The site examined here, on a TF-B3 domain-containing protein from Saliceae, mixes aromatic and aliphatic side chains with acidic and basic ones across several strands and loops. A binder has to cover the nonpolar surface while leaving each nearby charge either solvated or paired. Substitutions in a nanobody were tested against this site, and each variant was compared with the parent sequence, the best design up to that point. All structures and effects on binding were computed from models of the interface, and none was measured.

Target sequence: MENFTKKLDSTDVQRRLTLPENCLKDFPKDHEANLKFKDEEGQVWTFRCRVSPGRSSKPALSGDWFSFVRKKGLSTGDVIVIISDKEKDVAAGEHFKIKIKKSASTHHQN

Starting nanobody: DVQLVESGGGLVQPGGSLRLSCAASESINIFNAMAWYRQGPGEQRELVAVIFTEELTYYADSVKGRFTISRDNAKNMVYLLMSNLRPEDTAVYYCNRGAQGPWGQGTQVTVSS

Computed backbone of the complex, before any changes:
Amino acid sequence: MENFTKKLDSTDVQRRLTLPENCLKDFPKDHEANLKFKDEEGQVWTFRCRVSPGRSSKPALSGDWFSFVRKKGLSTGDVIVIISDKEKDVAAGEHFKIKIKKSASTHHQN
Amino acid sequence: DVQLVESGGGLVQPGGSLRLSCAASESINIFNAMAWYRQGPGEQRELVAVIFTEELTYYADSVKGRFTISRDNAKNMVYLLMSNLRPEDTAVYYCNRGAQGPWGQGTQVTVSS
Repeated sequence: MENFTKKLDSTDVQRRLTLPENCLKDFPKDHEANLKFKDEEGQVWTFRCRVSPGRSSKPALSGDWFSFVRKKGLSTGDVIVIISDKEKDVAAGEHFKIKIKKSASTHHQN
Repeated sequence: DVQLVESGGGLVQPGGSLRLSCAASESINIFNAMAWYRQGPGEQRELVAVIFTEELTYYADSVKGRFTISRDNAKNMVYLLMSNLRPEDTAVYYCNRGAQGPWGQGTQVTVSS
């Protein structure tokens, strides 16, 4: 079982979840896919992954991402964990799982 | 550093099939794409296929429809299933992430009648 853990920064909560700089750089031309993420409540979210050569080399997840942030009340400093554990859901097919760890320090008066 | 070890090459006839394997020495981040490259005699190394997920892959035009890249993150493995092989597929095949060194020794594929 492999996972991805990130402490969210301001870009993540305001726009799109940025991924590590070189993780998709092998793609030689524009590519995109809709990836399925299942949260801890069983809801499936579709995050759009787009790869463009010659950009910052930092790909990102968009699509339902901003709705996910708002629905879960995510703030800068919260932690997400994405898991590729392929407990296959026959009806939904293969998906990632996404978990949230709220930070005590993200409780802030705004 | 993650070390990548390629295997599964060999001598096959045109039209034959081979499955190459790439074993990683440690877990690969689920958001790292993995790729196969090849280098024929006297040629530069060229990209063959890339996989992020089954829904986000790339194939060079010369291998589309004949080669399939896959990965098993639980086993730290990447595969290249090669079908309908042609003499021009003869090369040393390398697995890599990010097209950066160090490159492994590769695995030789020779397609000859």

Residues are numbered sequentially along each chain, without an antibody numbering scheme. Substitutions always refer to the nanobody.

## Variant 1: V50Y

V50Y caused a large decrease in predicted affinity. In the parent sequence, V50 of CDR2 lay against target D26 and F27, whereas the tyrosine variant could not be placed reliably on the target. A phenol ring probably needed more room than this position offered.

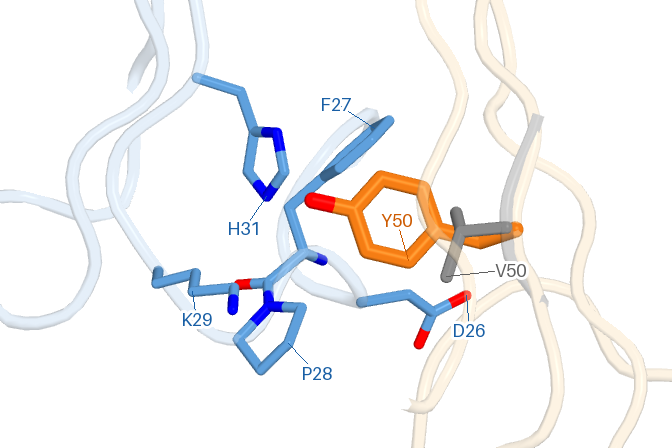
V50Y overlaid on the parent pose near target D26, F27 and P28, with the old side chain gray, the new one orange and target residues blue. Only one of the repeated predictions is pictured each time, with dashes for its possible hydrogen bonds; the description keeps to bonds found in a majority of the models.

## Variant 2: A35V/G98V

A35V/G98V was predicted to destabilize the complex severely, and its binding mode was uncertain. Nanobody A35 in CDR1 had touched target D26, and G98 in CDR3 had made backbone hydrogen bonds to target K25 and D26. Branched side chains may have crowded this loop of the target, or losing glycine may have altered the CDR3 backbone. The two effects could not be separated.

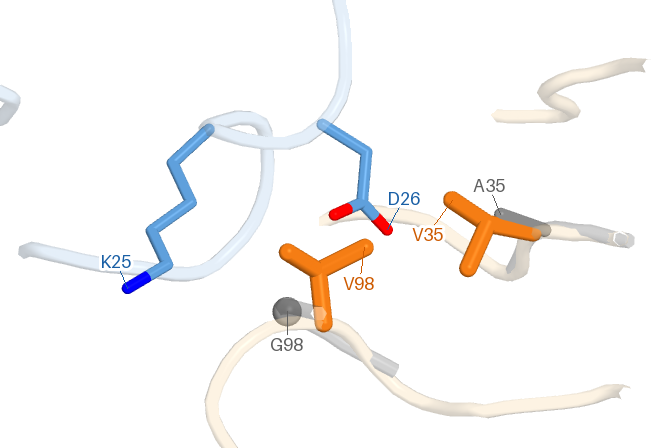
A35V and G98V overlaid on the parent pose, with target K25 and D26.

## Variant 3: I30T/L56I

Predicted affinity fell sharply with I30T/L56I, which gave no dependable model of the complex. I30 in CDR1 had rested on target E2, N3, F4, I82, S84 and F96, while L56 in CDR2 had met target F27, H31, E32 and A33. Threonine brought a hydroxyl to a partly hydrophobic patch, and isoleucine moved a branch closer to the backbone. Either change could have spoiled the fit.

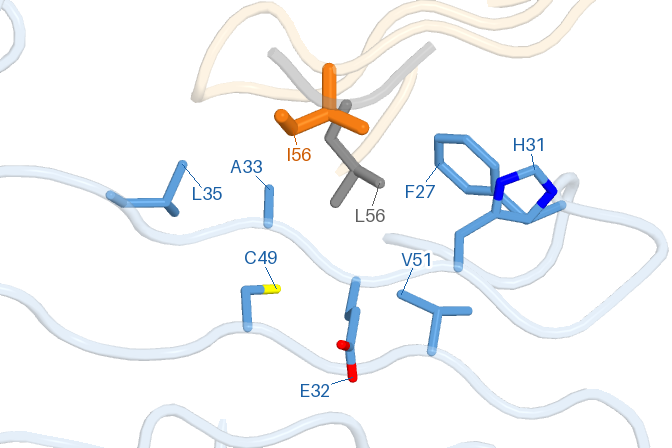
The L56I substitution overlaid on the parent pose, with target F27, H31, A33 and L35.

## Variant 4: I28D

With I28D, predicted affinity decreased steeply and the docking became unreliable. I28 in CDR1 had only grazed target E2, so lost packing was an unlikely explanation. The new carboxylate may have been repelled by that glutamate, or CDR1 may have needed a hydrophobic residue here to hold its shape.

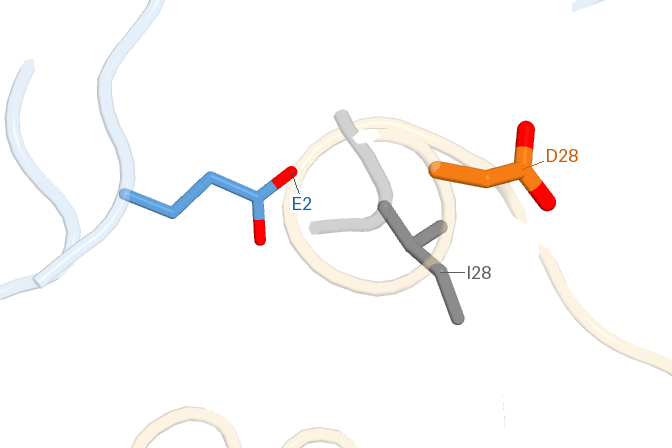
I28D overlaid on the parent pose beside target E2.

## Variant 5: V50I

V50I was predicted to destabilize the complex strongly, leaving no well-defined binding orientation. Isoleucine retained the nonpolar, branched character of valine and added just one carbon. Together with V50Y, this suggested that the space between the nanobody and target D26 and F27 could take little more than a valine.

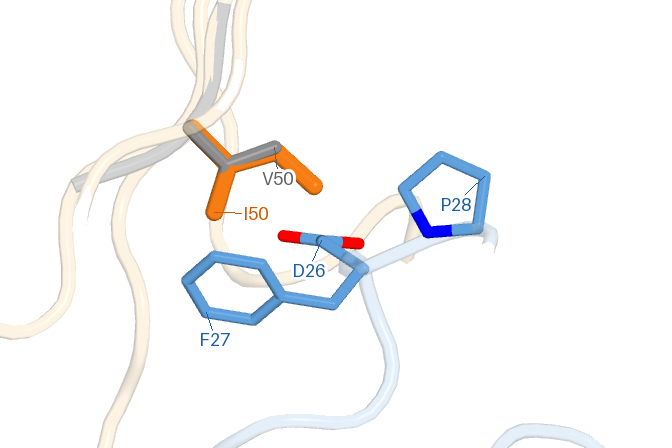
V50I overlaid on the parent pose, with target D26, F27 and P28.

## Variant 6: F31V/L56Y

A large fall in predicted affinity followed F31V/L56Y, and the modelled arrangement was doubtful. F31 in CDR1 had sat among target F4, L19, F37 and I82, a hydrophobic group that valine would probably fill poorly. Tyrosine added bulk and a hydroxyl where L56 had met target F27 and H31 to A33. The loss could not be assigned to either substitution alone.

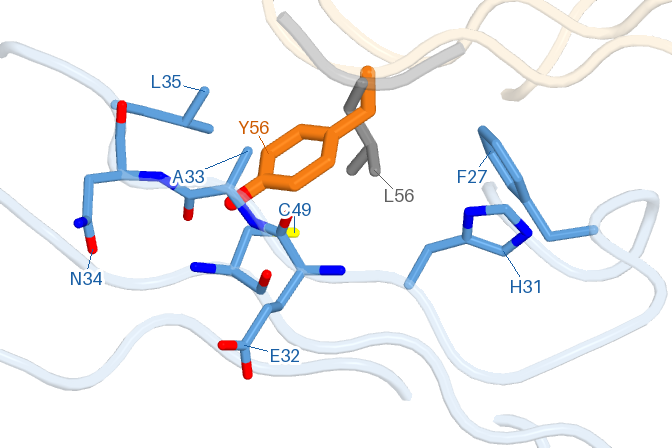
The L56Y substitution overlaid on the parent pose, with target F27, H31, A33 and L35.

## Variant 7: I28L/T57L

I28L/T57L left predicted affinity essentially unchanged and was not carried forward. Nanobody position 28 still only brushed target E2, and position 57 in CDR2 remained in marginal contact with target F27 and H31. Elsewhere, nanobody E55 gained a salt bridge to target K86, while G98 and Q100 lost their contacts with target K25. The tolerance of leucine at position 28, unlike aspartate, fitted a preference for an uncharged or hydrophobic residue.

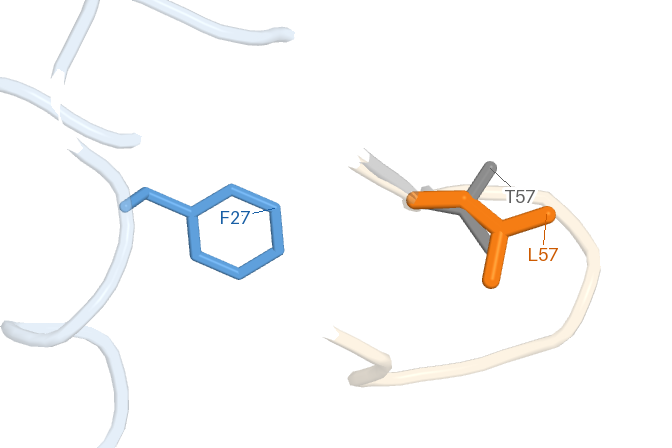
The T57L substitution beside target F27.

## Variant 8: S27N

Predicted affinity decreased with S27N, and the position of the nanobody on the target became uncertain. S27 in CDR1 had made only faint contact with target E2, which did not explain the loss. The starting design remained the parent sequence.

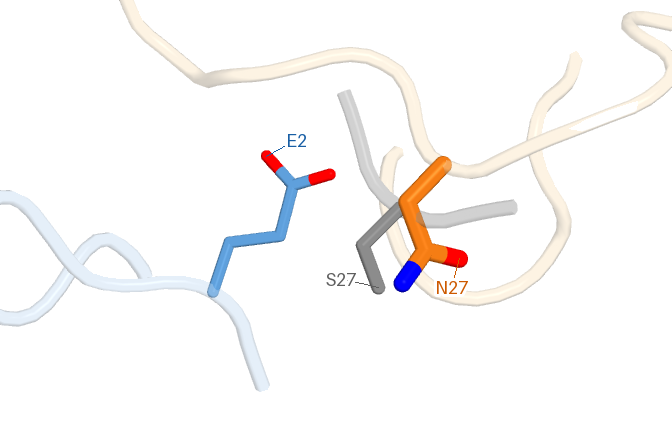
S27N beside target E2.

## Variant 9: N32Q/A99R

N32Q/A99R increased predicted affinity and became the parent sequence. In CDR1, N32 had scarcely reached target C23, whereas the longer glutamine formed a hydrogen bond to its backbone. In CDR3, A99 had made a backbone hydrogen bond to target D26, but arginine only skimmed that residue. Nanobody N73 gained a hydrogen bond to target S84, while I30 lost contact with that serine and G98 lost its bond to target K25. The new hydrogen bonds may have outweighed the losses, although neither substitution was isolated.

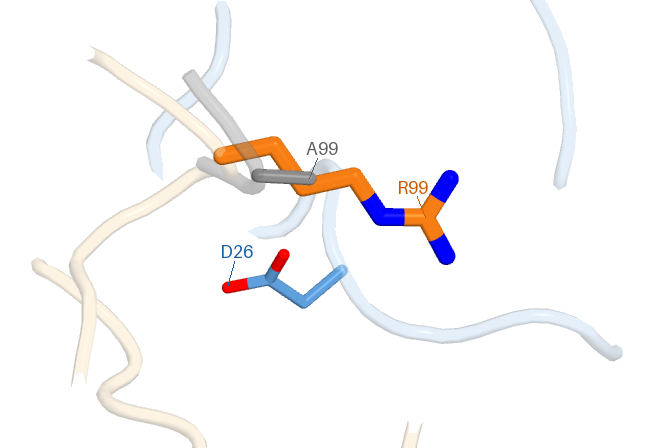
The A99R substitution beside target D26.

## Variant 10: F52L

F52L was predicted to stabilize the complex and was carried forward. Phenylalanine at this CDR2 position had contacted target L24, F27 and L35. Leucine kept L24 and F27 but no longer reached L35, and nanobody A33 gained contact with target F27. The smaller side chain may have let the neighboring surfaces settle together, so that fit mattered more than reach.

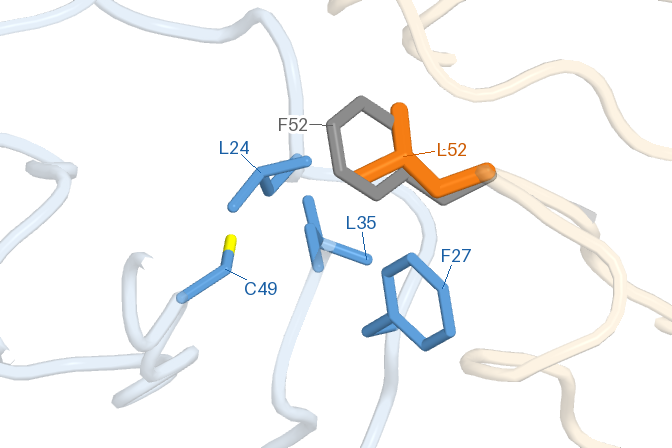
F52L with target L24, F27, L35 and C49.

## Variant 11: L52F/R99G

Predicted affinity fell with L52F/R99G. The restored phenylalanine reached target L35 and C49 in addition to L24 and F27, and glycine formed a backbone hydrogen bond to target D26, which arginine had hardly touched. These added contacts did not account for the decrease. The result agreed with the earlier preference for leucine at position 52, although R99G may also have contributed.

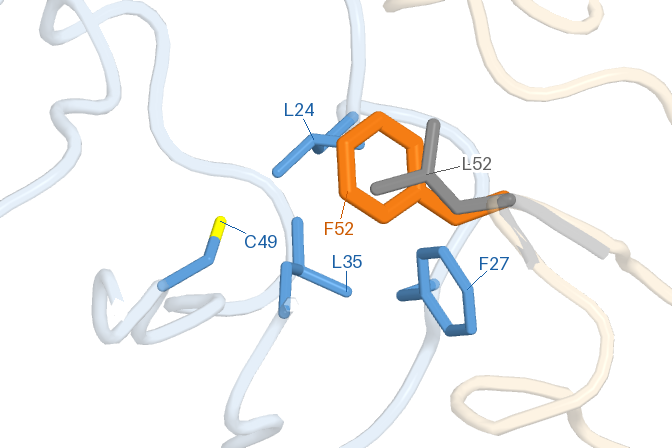
The L52F substitution with target L24, F27, L35 and C49.

## Variant 12: F31P

F31P lowered predicted affinity greatly, and no credible bound arrangement emerged. In the parent sequence, nanobody F31 was surrounded by target F4, L19, F37, L61 and I82. Proline probably left much of this hydrophobic pocket empty, and its ring may also have distorted the CDR1 backbone.

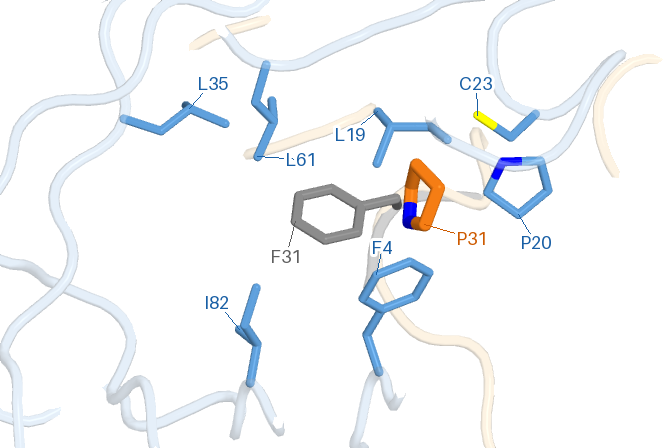
F31P overlaid on the parent pose, with target F4, L19, L61 and I82.

## Variant 13: F31Y

F31Y was predicted to destabilize the complex markedly, again without a trustworthy pose. Tyrosine kept the aromatic ring but added a hydroxyl at its tip. Among the nonpolar target side chains that had enclosed phenylalanine, this group would probably lack room or give up water without finding a hydrogen-bond partner.

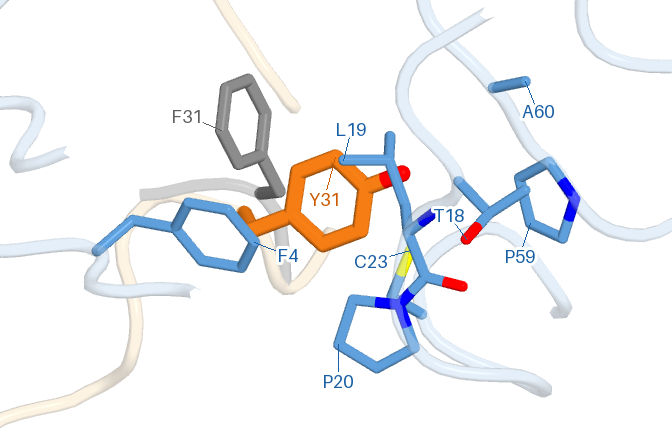
F31Y overlaid on the parent pose, with target F4, L19, P20 and C23.

## Variant 14: E55A

Predicted affinity held steady with E55A, and the parent sequence was retained. E55 in CDR2 had lain near the like charge of target E94, and alanine replaced this with light contact to target A33 and L35. The apparent repulsion may have cost little, as is common for charges that remain exposed to water.

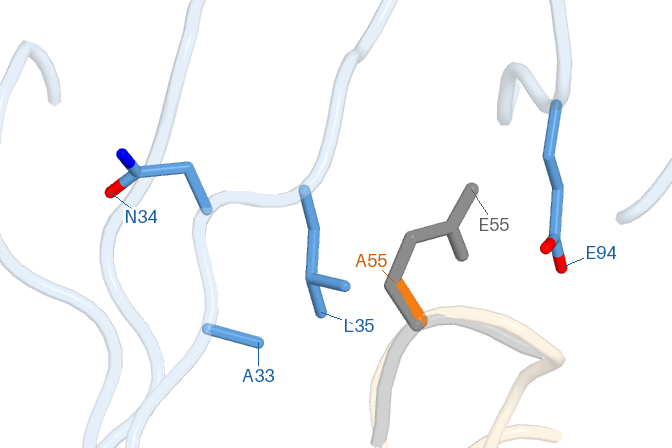
E55A with target A33, L35 and E94.

## Variant 15: R99Y

R99Y made no appreciable difference to predicted affinity and was not adopted. Arginine had been in weak contact with target D26, and tyrosine bonded to that residue through its backbone, as alanine and glycine had. A positive charge at nanobody position 99 therefore appeared dispensable in this background.

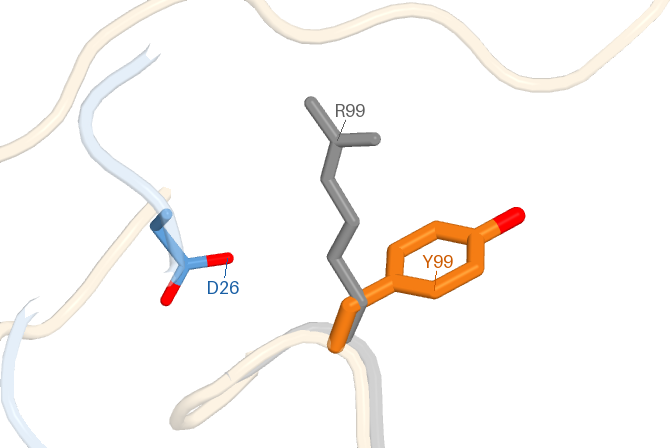
R99Y beside target D26.

## Variant 16: L56F

Predicted affinity rose with L56F, which became the parent sequence. Leucine had contacted target F27, H31 and A33. Phenylalanine kept these and extended to target E32, L35, C49 and V51, suggesting that its ring filled a largely nonpolar recess that leucine only partly occupied.

Contacts also shifted elsewhere. Nanobody N29 gained a hydrogen bond to the backbone of target N3, and R99 formed a salt bridge with target D26. Nanobody I30 lost contact with target F4, and Q32 lost its bond to target C23.

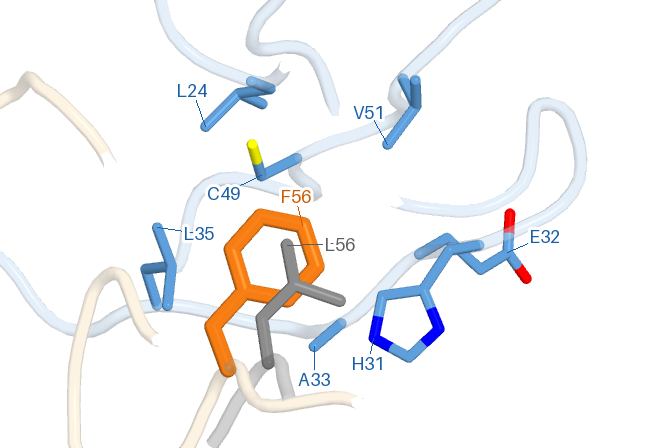
L56F with target H31, A33, L35, C49 and V51.

## Variant 17: N29G/F56L

N29G/F56L decreased predicted affinity. N29 in CDR1 had bonded to the backbone of target N3 and lain against target F4, whereas glycine made no persistent contact. Leucine at position 56 retained target F27, H31, A33 and C49 but lost E32, L35 and V51.

Nanobody A35 and R99 gained packing and a backbone hydrogen bond, respectively, at target D26. However, CDR1 also lost contacts with target M1, E2 and L61. Reversing L56F probably explained at least part of the decrease, leaving the cost of N29G unresolved.

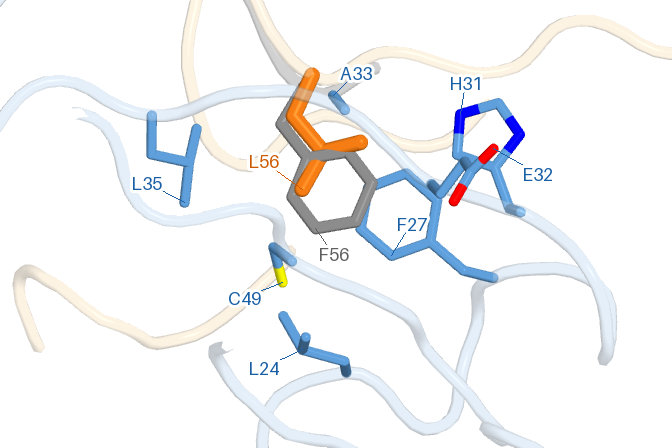
The F56L substitution with target F27, H31, A33, L35 and C49.

## Variant 18: F31Y

In the parent sequence containing F56, F31Y again produced a large fall in predicted affinity and an unreliable complex. Nanobody F31 had now been enclosed by target F4, L19, L35, F37, L61 and F96. The same result in two backgrounds supported the inference that this pocket could not accommodate the hydroxyl.

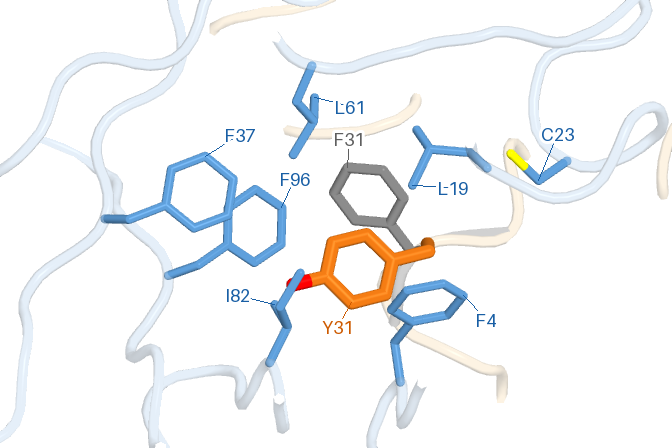
F31Y overlaid on the parent pose, with target F4, L19, F37, L61 and F96.

## Variant 19: F56L/R99G

F56L/R99G was predicted to destabilize the complex. Leucine kept target F27, H31, A33 and V51 but lost E32, L35 and C49, while glycine exchanged the salt bridge to target D26 for a glancing contact. Nanobody I30 regained target F4, but S27, L47 and T57 lost contacts with target M1, D26 and H31, respectively. Poorer filling at position 56 was again a plausible cause, and the share due to the salt bridge could not be determined.

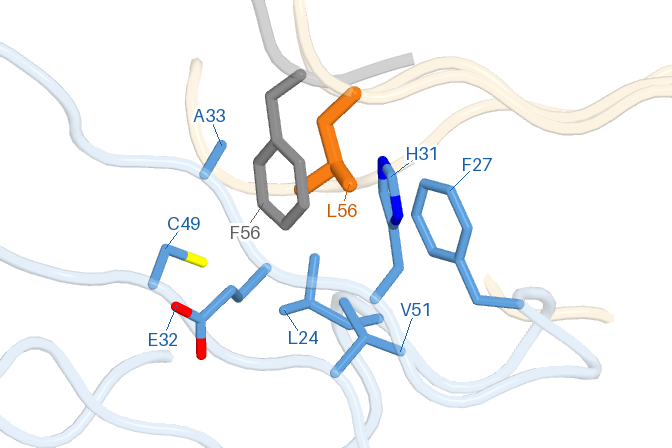
The F56L substitution with target F27, H31, A33, C49 and V51.

## Resulting design

The best design overall was variant 16, which carried N32Q/F52L/L56F/A99R. Its predicted affinity was far higher than that of the starting nanobody, and its interface was modelled with confidence.

Final nanobody: DVQLVESGGGLVQPGGSLRLSCAASESINIFQAMAWYRQGPGEQRELVAVILTEEFTYYADSVKGRFTISRDNAKNMVYLLMSNLRPEDTAVYYCNRGRQGPWGQGTQVTVSS

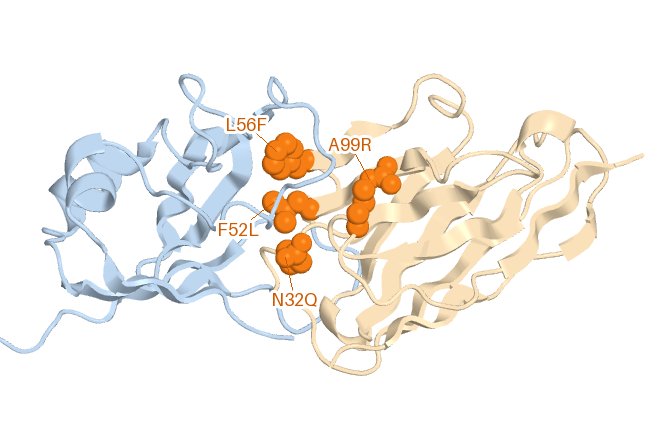
The whole final complex, with the target pale blue, the nanobody pale orange and the side chains that differ from the start as orange spheres.

## What the predictions favored at this site

The predictions favored closely fitted hydrophobic side chains in CDR1 and CDR2. Phenylalanine was preferred at nanobody position 31, in the pocket lined by target F4, L19, L35, F37, L61 and F96. Proline and tyrosine were strongly disfavored there, as was a pair of substitutions that included valine. Nanobody I30 covered the adjoining target I82, I83 and F96, although its contribution was never isolated.

Around target F27, the favored size depended on the position. Nanobody position 50 suited valine and tolerated neither isoleucine nor tyrosine. Position 52 did better with leucine than phenylalanine, while position 56 did better with phenylalanine, which reached target L35, C49 and V51.

Polar contacts bordered this core. Nanobody S27, N29 and I30 bonded to the N-terminal backbone of the target, nanobody A33 to the backbone of target C23, and nanobody Y37 and R99 to target D26. Q32 and R99 were favored as a pair, but neither was shown to be necessary. Removing the charge at nanobody position 55 brought no predicted gain. The models argued against aspartate at nanobody position 28, asparagine at 27, and valines introduced together at 35 and 98 beside target D26.